# Reading a nanobody interface with a BON domain-containing protein

The starting design is a nanobody that lays its three binding loops (CDRs) and part of its framework against a helix and neighboring strands and loops of the target, a BON domain-containing protein from the Terrabacteria group.

Target: MNTTRSIRITVRGRLSGHLAATFDGMTLVRGTGVTQLVGEVADQAHLHGLLSRVRDLGLELESVVVADPEPARPDREA

Starting nanobody: QVQLVESGGGLVQAGGSLRLSCAASGYTSSILSIGWFRQAPGKEREGVAAMIIGLDTALYADSVKGRFTISRDKGKNTVYLQMDSLKPEDTATYYCAAFTLRNRRLQGDHWGQGTQVTVSS

Structure prediction before any mutation:
């Protein structure tokens, strides 16, 4: 099984659900004063598209990190 | 400001190899990612490979996985693209591009001038 990298992009402020949906493959997680976009990034085009979107929307980027590589979720019935 | 200079392009027969270099200068500590893109005449520019600096995470286009390897010289501001098993369809101008981060604003698409790769059949 290929090891995938889960990336967390943290931007300042609130991102509307409509705009968040334009970040392909990312799950929106809201925090105090920030919005986190978390998801697996498997190829270069995906990464470039996400970063271009952040830039084009003028979002204040707090961080880009590898999301915690928690043990793979049990893939039974869960 | 960040400046990028590509080198290493050339003419090669199918099955051959080339190594491209992208040398970065200027405020290189602001670089978030460096990636390689290519554009053949009459076609749209496409991403090839990228590296998130500091995470040593490399990502590739499906068309080049297993043939191309992006790497970085630790301690230098140079990113390489090793291209093996080259095919005529890899013929293109290759560009490196960077995203930089300053004052929490992503400043994108710092581009080099490009280097030509021609793969003869």
């Amino acid at each position: 099984m290929n090891t995938t990298r889960s990336i967390r992009i943290t931007v300042r402020g609130r991102l509307s659900g409509h705009l968040a949906a334009t970040f392909d493959g990312m799950t929106l997680v809201r925090g105090t004063g920030v919005t986190q976009l978390v998801g697996e990034v498997a190829d270069q085009a995906h990464l470039h598209g996400l970063l271009s979107r952040v830039r084009d929307l003028g979002l204040e980027l707090e961080s880009v990190v590898v999301a915690d590589p928690e043990p793979a979720r049990p893939d039974r019935e869960a | 400001q960040v400046q990028l200079v590509e080198s290493g392009g050339g003419l090669v027969q199918a099955g051959g190899s080339l190594r491209l270099s992208c040398a970065a200068s200027g405020y290189t500590s602001s670089i978030l990612s460096i990636g390689w893109f290519r554009q053949a005449p009459g076609k749209e520019r496409e991403g090839v490979a990228a590296m998130i600096i500091g995470l040593d995470t490399a990502l590739y286009a499906d068309s080049v996985k297993g043939r191309f390897t992006i790497s970085r010289d630790k301690g230098k501001n140079t990113v390489y693209l090793q291209m093996d098993s080259l095919k005529p369809e890899d013929t293109a101008t290759y560009y490196c591009a960077a995203f930089t981060l300053r004052n929490r604003r992503l400043q994108g698409d710092h581009w080099g001038q490009g280097t030509q790769v021609t793969v003869s059949s």

Numbering runs sequentially along each chain, not by an antibody scheme. The binder's Leu32, Phe99 and Leu106 gather around target Leu51, CDR2 reaches target Leu47, Val65 and Val66, and the binder's Arg104 pairs backbones with target Leu61.

All structures and effects here come from computation, so they are plausible but untested. Each mutant is compared with the parent sequence, the best design up to that point. Swaps are always in the binder, and target residues are marked as such.

## 1. T57V

Thr57 in CDR2 rests against target Arg5. What happens when a methyl replaces its hydroxyl?

Prediction: The swap is predicted to boost binding and is carried forward. Val57 keeps the contact, and Leu55 now reaches target Val64. Valine may better suit the nonpolar stem of the arginine.

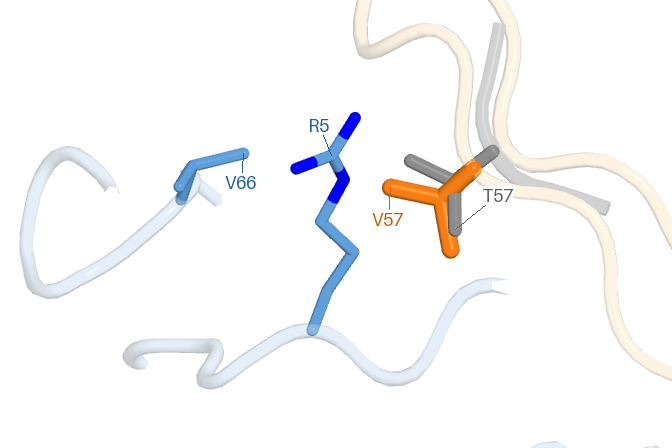
T57V near target Arg5 and Val66, with the old side chain gray, the new one orange and target residues blue. Throughout, dashed lines are the polar contacts of just the one model drawn; a bond that most other predictions lack is treated as absent in the text.

## 2. F99R/R104I/R105Y

Phe99 covers target His48, Leu51, Ser52 and Arg55, while Arg104 and Arg105 grip the target's Gly58–Glu62 stretch. Can CDR3 take all three swaps?

Prediction: A large predicted loss, with no reliable placement of the binder. Putting charge beside target Leu51 or removing arginines from an acidic patch could each be responsible.

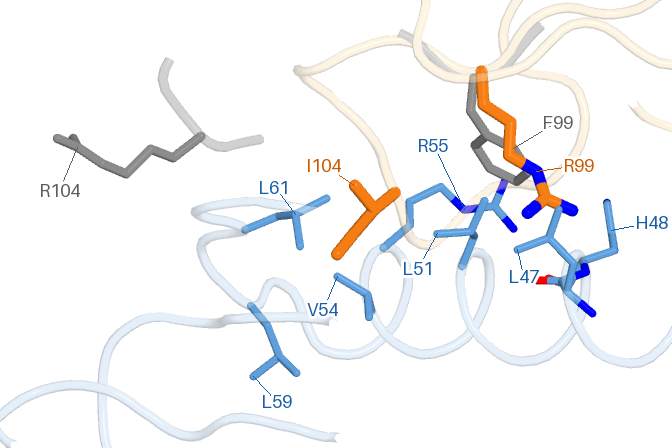
F99R and R104I, overlaid on the parent's pose, near target His48, Leu51 and Leu61.

## 3. D109P

Asp109 initially bonds to target His48 and Arg55, but in the parent sequence it only grazes them. How does proline fare?

Prediction: A large predicted gain, and Pro109 is kept. It too only grazes them, while Arg104 shifts its salt bridge from target Glu62 to Glu60. Proline's ring may steady CDR3 in a favorable shape.

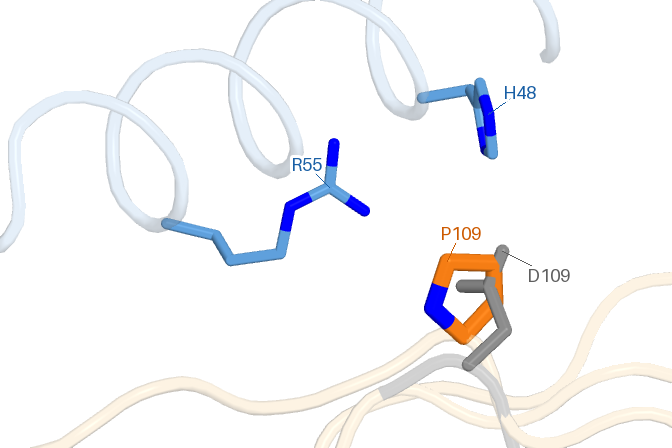
D109P beside target His48 and Arg55.

## 4. L106Y

Leu106 nestles against target Leu51 and Val54. Is there room for tyrosine?

Prediction: This swap is predicted to diminish binding sharply, leaving no dependable pose. A bulky, hydroxyl-tipped ring probably fits this nonpolar spot poorly.

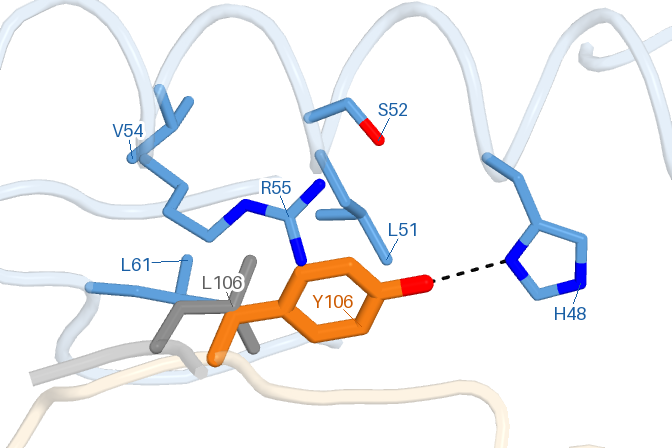
L106Y near target Leu51, Val54 and Arg55.

## 5. I34M/L55I/P109E

Ile34 has no lasting target contact, Leu55 lies along target Val64–Val66, and Pro109 skims target His48 and Arg55. What do these swaps do together?

Prediction: They bring a large predicted loss. Glu109 hydrogen-bonds to target His48, but Gly108 loses its backbone bond to target Arg55, and Ile55 misses target Val64. Losing proline is a plausible, though not isolated, cause.

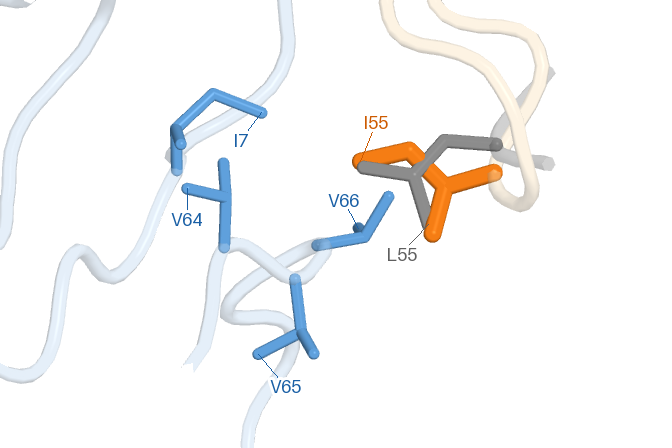
L55I along target Val64, Val65 and Val66.

## 6. L55D/L59T/L101K

These leucines touch, respectively, target Val64–Val66; target Val41, Asp43 and Leu47; and target Leu61. Can polar side chains do their work?

Prediction: Predicted binding falls steeply. Asp55 and Lys101 hydrogen-bond to the target backbone, but position 55 gives up target Val64 and Val65, and Thr59 misses target Leu47. The new bonds apparently cannot repay the lost nonpolar packing.

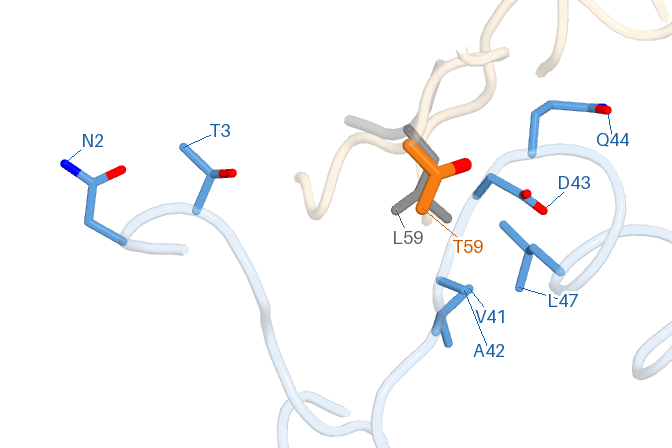
L59T near target Val41, Asp43 and Leu47.

## 7. L101Y

Leu101 leans on target Leu61. What does tyrosine offer here?

Prediction: The result is a predicted loss. Tyr101 keeps that contact and hydrogen-bonds to the backbone of target Leu61 and Glu62, while Arg104 loses its salt bridge to target Glu60. The ring may unsettle its CDR3 neighbors.

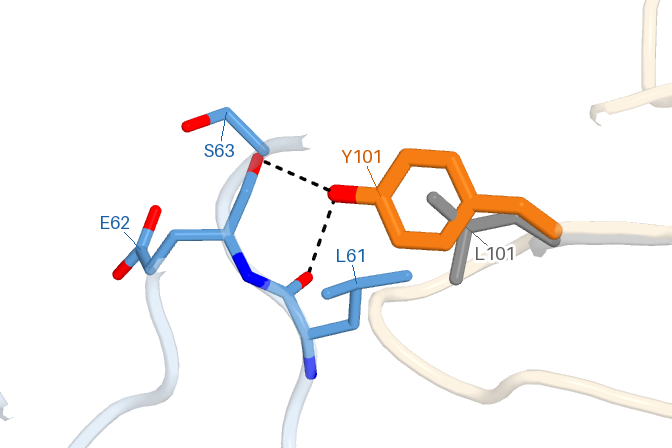
L101Y beside target Leu61, Glu62 and Ser63.

## 8. S29F/L55I

Ser29 makes no consistent target contact, and Leu55 spans target Val64–Val66. Does this pair of swaps matter?

Prediction: Predicted binding is essentially unchanged, so the parent sequence stays. Phe29 finds no steady partner, and Ile52 picks up the contact with target Val64 that Ile55 drops, perhaps evening things out.

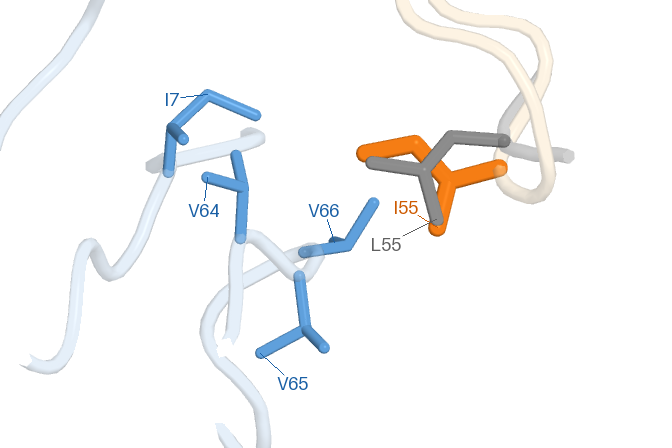
L55I near target Ile7 and Val64–Val66.

## 9. L32G

Leu32 in CDR1 touches target Leu51 and Val64. What follows from removing its side chain?

Prediction: A large predicted loss follows. Gly32 holds neither contact, probably leaving a gap in the hydrophobic center of the interface.

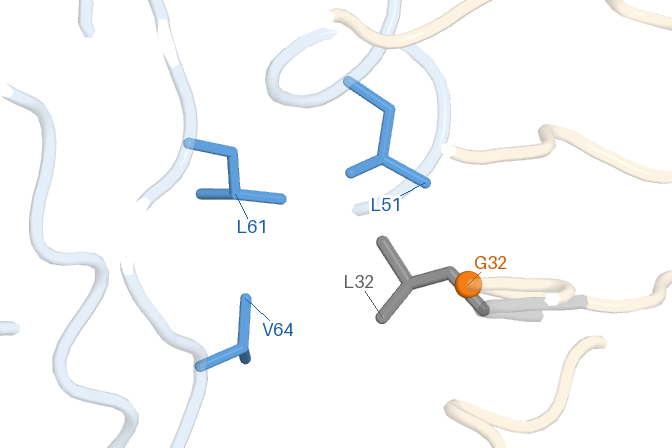
L32G facing target Leu51, Leu61 and Val64.

## 10. I52W

Ile52 sits against target Leu47. How does the much larger tryptophan compare?

Prediction: It is predicted to diminish binding greatly. Trp52 reaches target Leu51, Val64 and Val66, but leaves target Leu47, and Leu32 loses both its partners. The ring seems to crowd out a well-fitted neighbor.

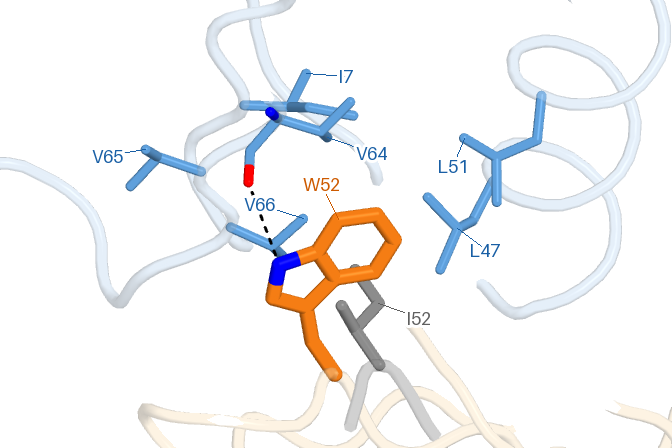
I52W among target Leu47, Leu51, Val64 and Val66.

## 11. L32H

Can histidine take over Leu32's contacts with target Leu51 and Val64?

Prediction: The mutant shows a large predicted loss and no trustworthy pose. Taken with glycine, this suggests that the site needs a side chain that both fills space and is nonpolar.

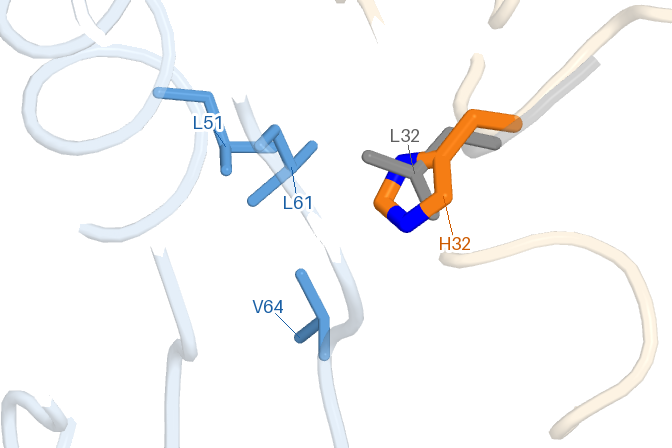
L32H facing target Leu51, Leu61 and Val64.

## 12. P109L

Pro109 only brushes target His48 and Arg55. What if leucine takes its place?

Prediction: The swap is predicted to diminish binding substantially. Leu109 packs against target His48, yet the Gly108 bond to target Arg55 and the Arg104 salt bridge to target Glu60 disappear. Proline's value probably lies in backbone shape more than in hydrophobicity.

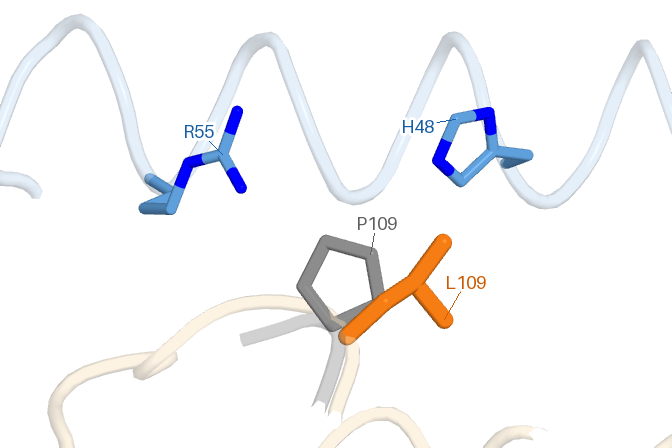
P109L beside target His48 and Arg55.

## 13. L55I/R102L

Leu55 contacts target Val64–Val66, while Arg102 has no stable target partner. Where does this combination lead?

Prediction: To a predicted gain, and both swaps are retained. Ile55 again cedes target Val64 to Ile52, and Leu102 makes no steady contact. Since L55I with S29F is neutral, R102L may be the contributor, but the contacts do not explain why.

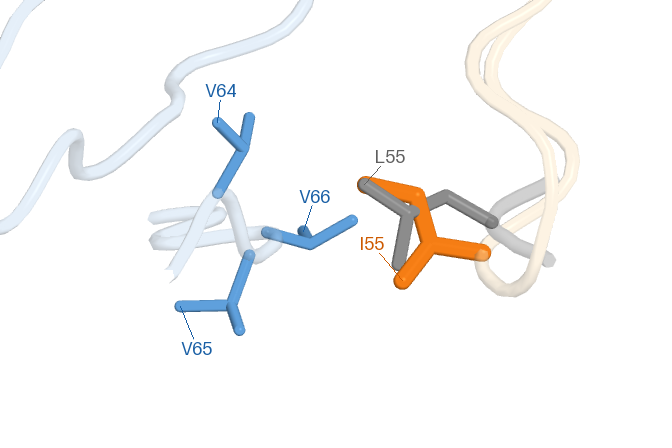
L55I against target Val64, Val65 and Val66.

## 14. I55L/P109D

Ile55 touches target Val65 and Val66, and Pro109 lies at the edge of target His48 and Arg55. What does restoring both original residues do?

Prediction: It produces a large predicted loss. Leu55 holds only target Val65, Asp109 has no steady contact, and Tyr60 loses its backbone bond to target Gln44. The other results at position 109 make the missing proline the likelier cause.

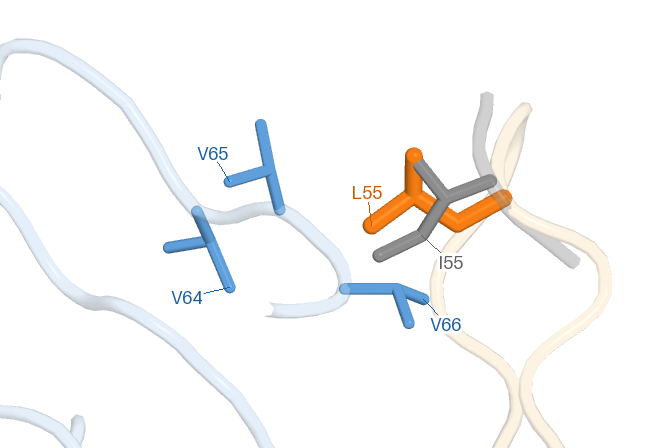
I55L against target Val64, Val65 and Val66.

## 15. I34M/I52L/L59R

Ile34 has no regular target contact, Ile52 touches target Leu47 and Val64, and Leu59 meets target Val41, Asp43 and Leu47. How does this trio fare?

Prediction: It is predicted to boost binding and becomes the parent sequence. Leu52 keeps both contacts, Met34 adds none, and Leu32 gains target Leu61. Arg59 leaves target Leu47 but hydrogen-bonds to the backbone of target Val41, and its charge may suit target Asp43. Arg104 loses its salt bridge to target Glu60, so that pairing seems dispensable. No single swap can take the credit.

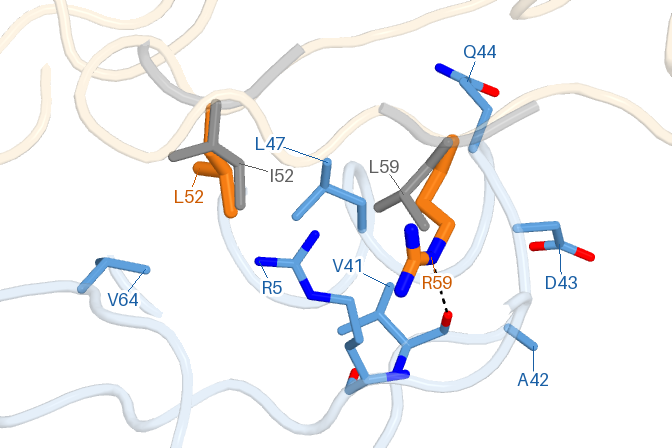
L59R and I52L near target Val41, Asp43, Leu47 and Val64.

## 16. L32V/S33F/L106D

Leu32 touches target Leu51, Leu61 and Val64, Ser33 grazes target Leu51, and Leu106 meets target Leu51, Val54 and Arg55. Can this cluster be rearranged?

Prediction: The predicted loss is large, and the binder finds no convincing position. A shorter Val32, a bulky Phe33 or a charged Asp106 could each spoil the packing around target Leu51.

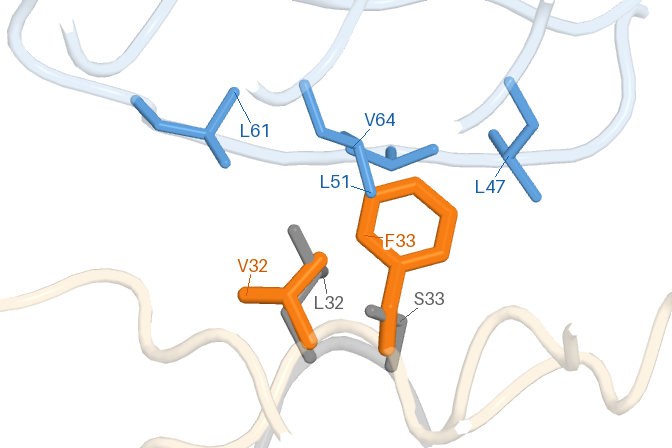
L32V and S33F, overlaid on the parent's pose, near target Leu51, Leu61 and Val64.

## 17. R59K/R104Y

Arg59 bonds to target Val41, while Arg104 lies against target Arg12 and Glu60 and pairs backbones with target Leu61. Are these arginines replaceable?

Prediction: Together the swaps are predicted to diminish binding severely, with no reliable pose. Tyrosine would remove a repulsion from target Arg12 but also an attraction to target Glu60, and lysine may not reproduce Arg59's bond. Either could matter.

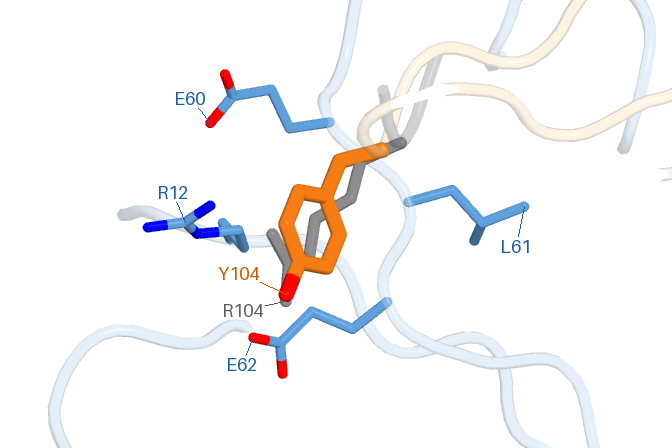
R104Y near target Arg12, Glu60, Leu61 and Glu62.

## 18. A50F

Ala50 hardly reaches target Gln44 and Leu47. What does a phenyl ring do in that space?

Prediction: It gives a predicted loss, although Phe50 touches target Leu47, His48 and Leu51. The contacts do not account for this, but the space may be too tight for a ring.

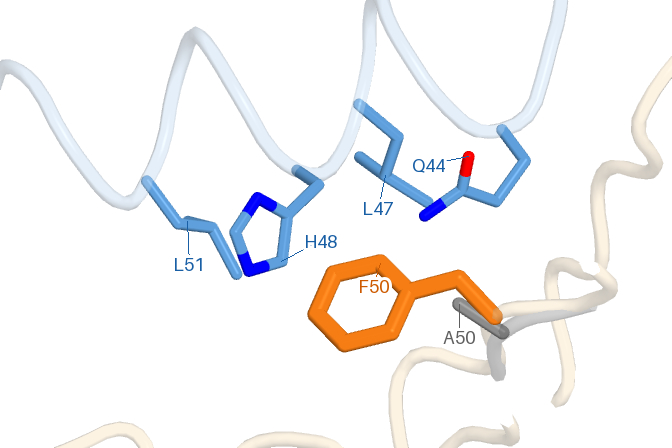
A50F facing target Gln44, Leu47, His48 and Leu51.

## 19. R105G/L106F

Arg105 bonds to the backbone of target Gly58 and touches target Glu60, while Leu106 meets target Leu51, Val54 and Arg55. What comes of trimming one and enlarging the other?

Prediction: A large predicted loss, without a credible pose. Glycine removes a side chain and may loosen the loop, while phenylalanine, like tyrosine, may overfill position 106.

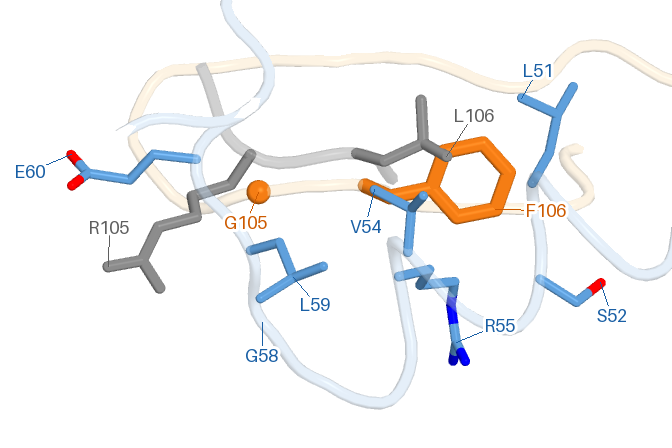
L106F and R105G, overlaid on the parent's pose, near target Leu51, Val54, Gly58 and Glu60.

## What this target wants from a binder

The best design is mutant 15, carrying I34M/I52L/L55I/T57V/L59R/R102L/D109P. It has a confidently modelled interface and a large predicted gain over the start.

Final nanobody: QVQLVESGGGLVQAGGSLRLSCAASGYTSSILSMGWFRQAPGKEREGVAAMLIGIDVARYADSVKGRFTISRDKGKNTVYLQMDSLKPEDTATYYCAAFTLLNRRLQGPHWGQGTQVTVSS

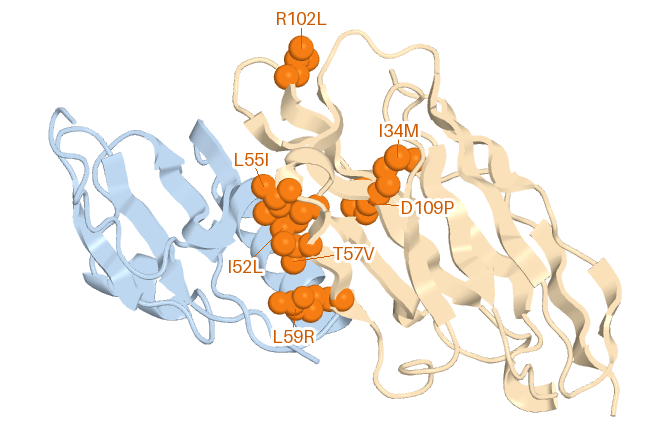
The final complex, target pale blue and binder pale orange, with side chains that differ from the start as orange spheres.

The predictions favor medium-sized aliphatic side chains over the target's hydrophobic patch of Leu47, Leu51, Val54, Leu61 and Val64–Val66. In the binder, that means leucine at 32, 101 and 106, and leucine or isoleucine at 52 and 55, alongside Phe99, with valine at 57 and a small residue at 50.

At the rim, they favor arginines at binder positions 59, 104 and 105, near target Asp43 and Glu60, though these are only varied in combination with other swaps. Proline at 109 is strongly preferred, probably for shaping CDR3.

They disfavor new aromatic rings at binder positions 50, 52, 101 and 106, glycine or histidine at 32, and trading hydrophobic packing for polar bonds. An added contact is of little predicted value when it disturbs the neighbors that already fit.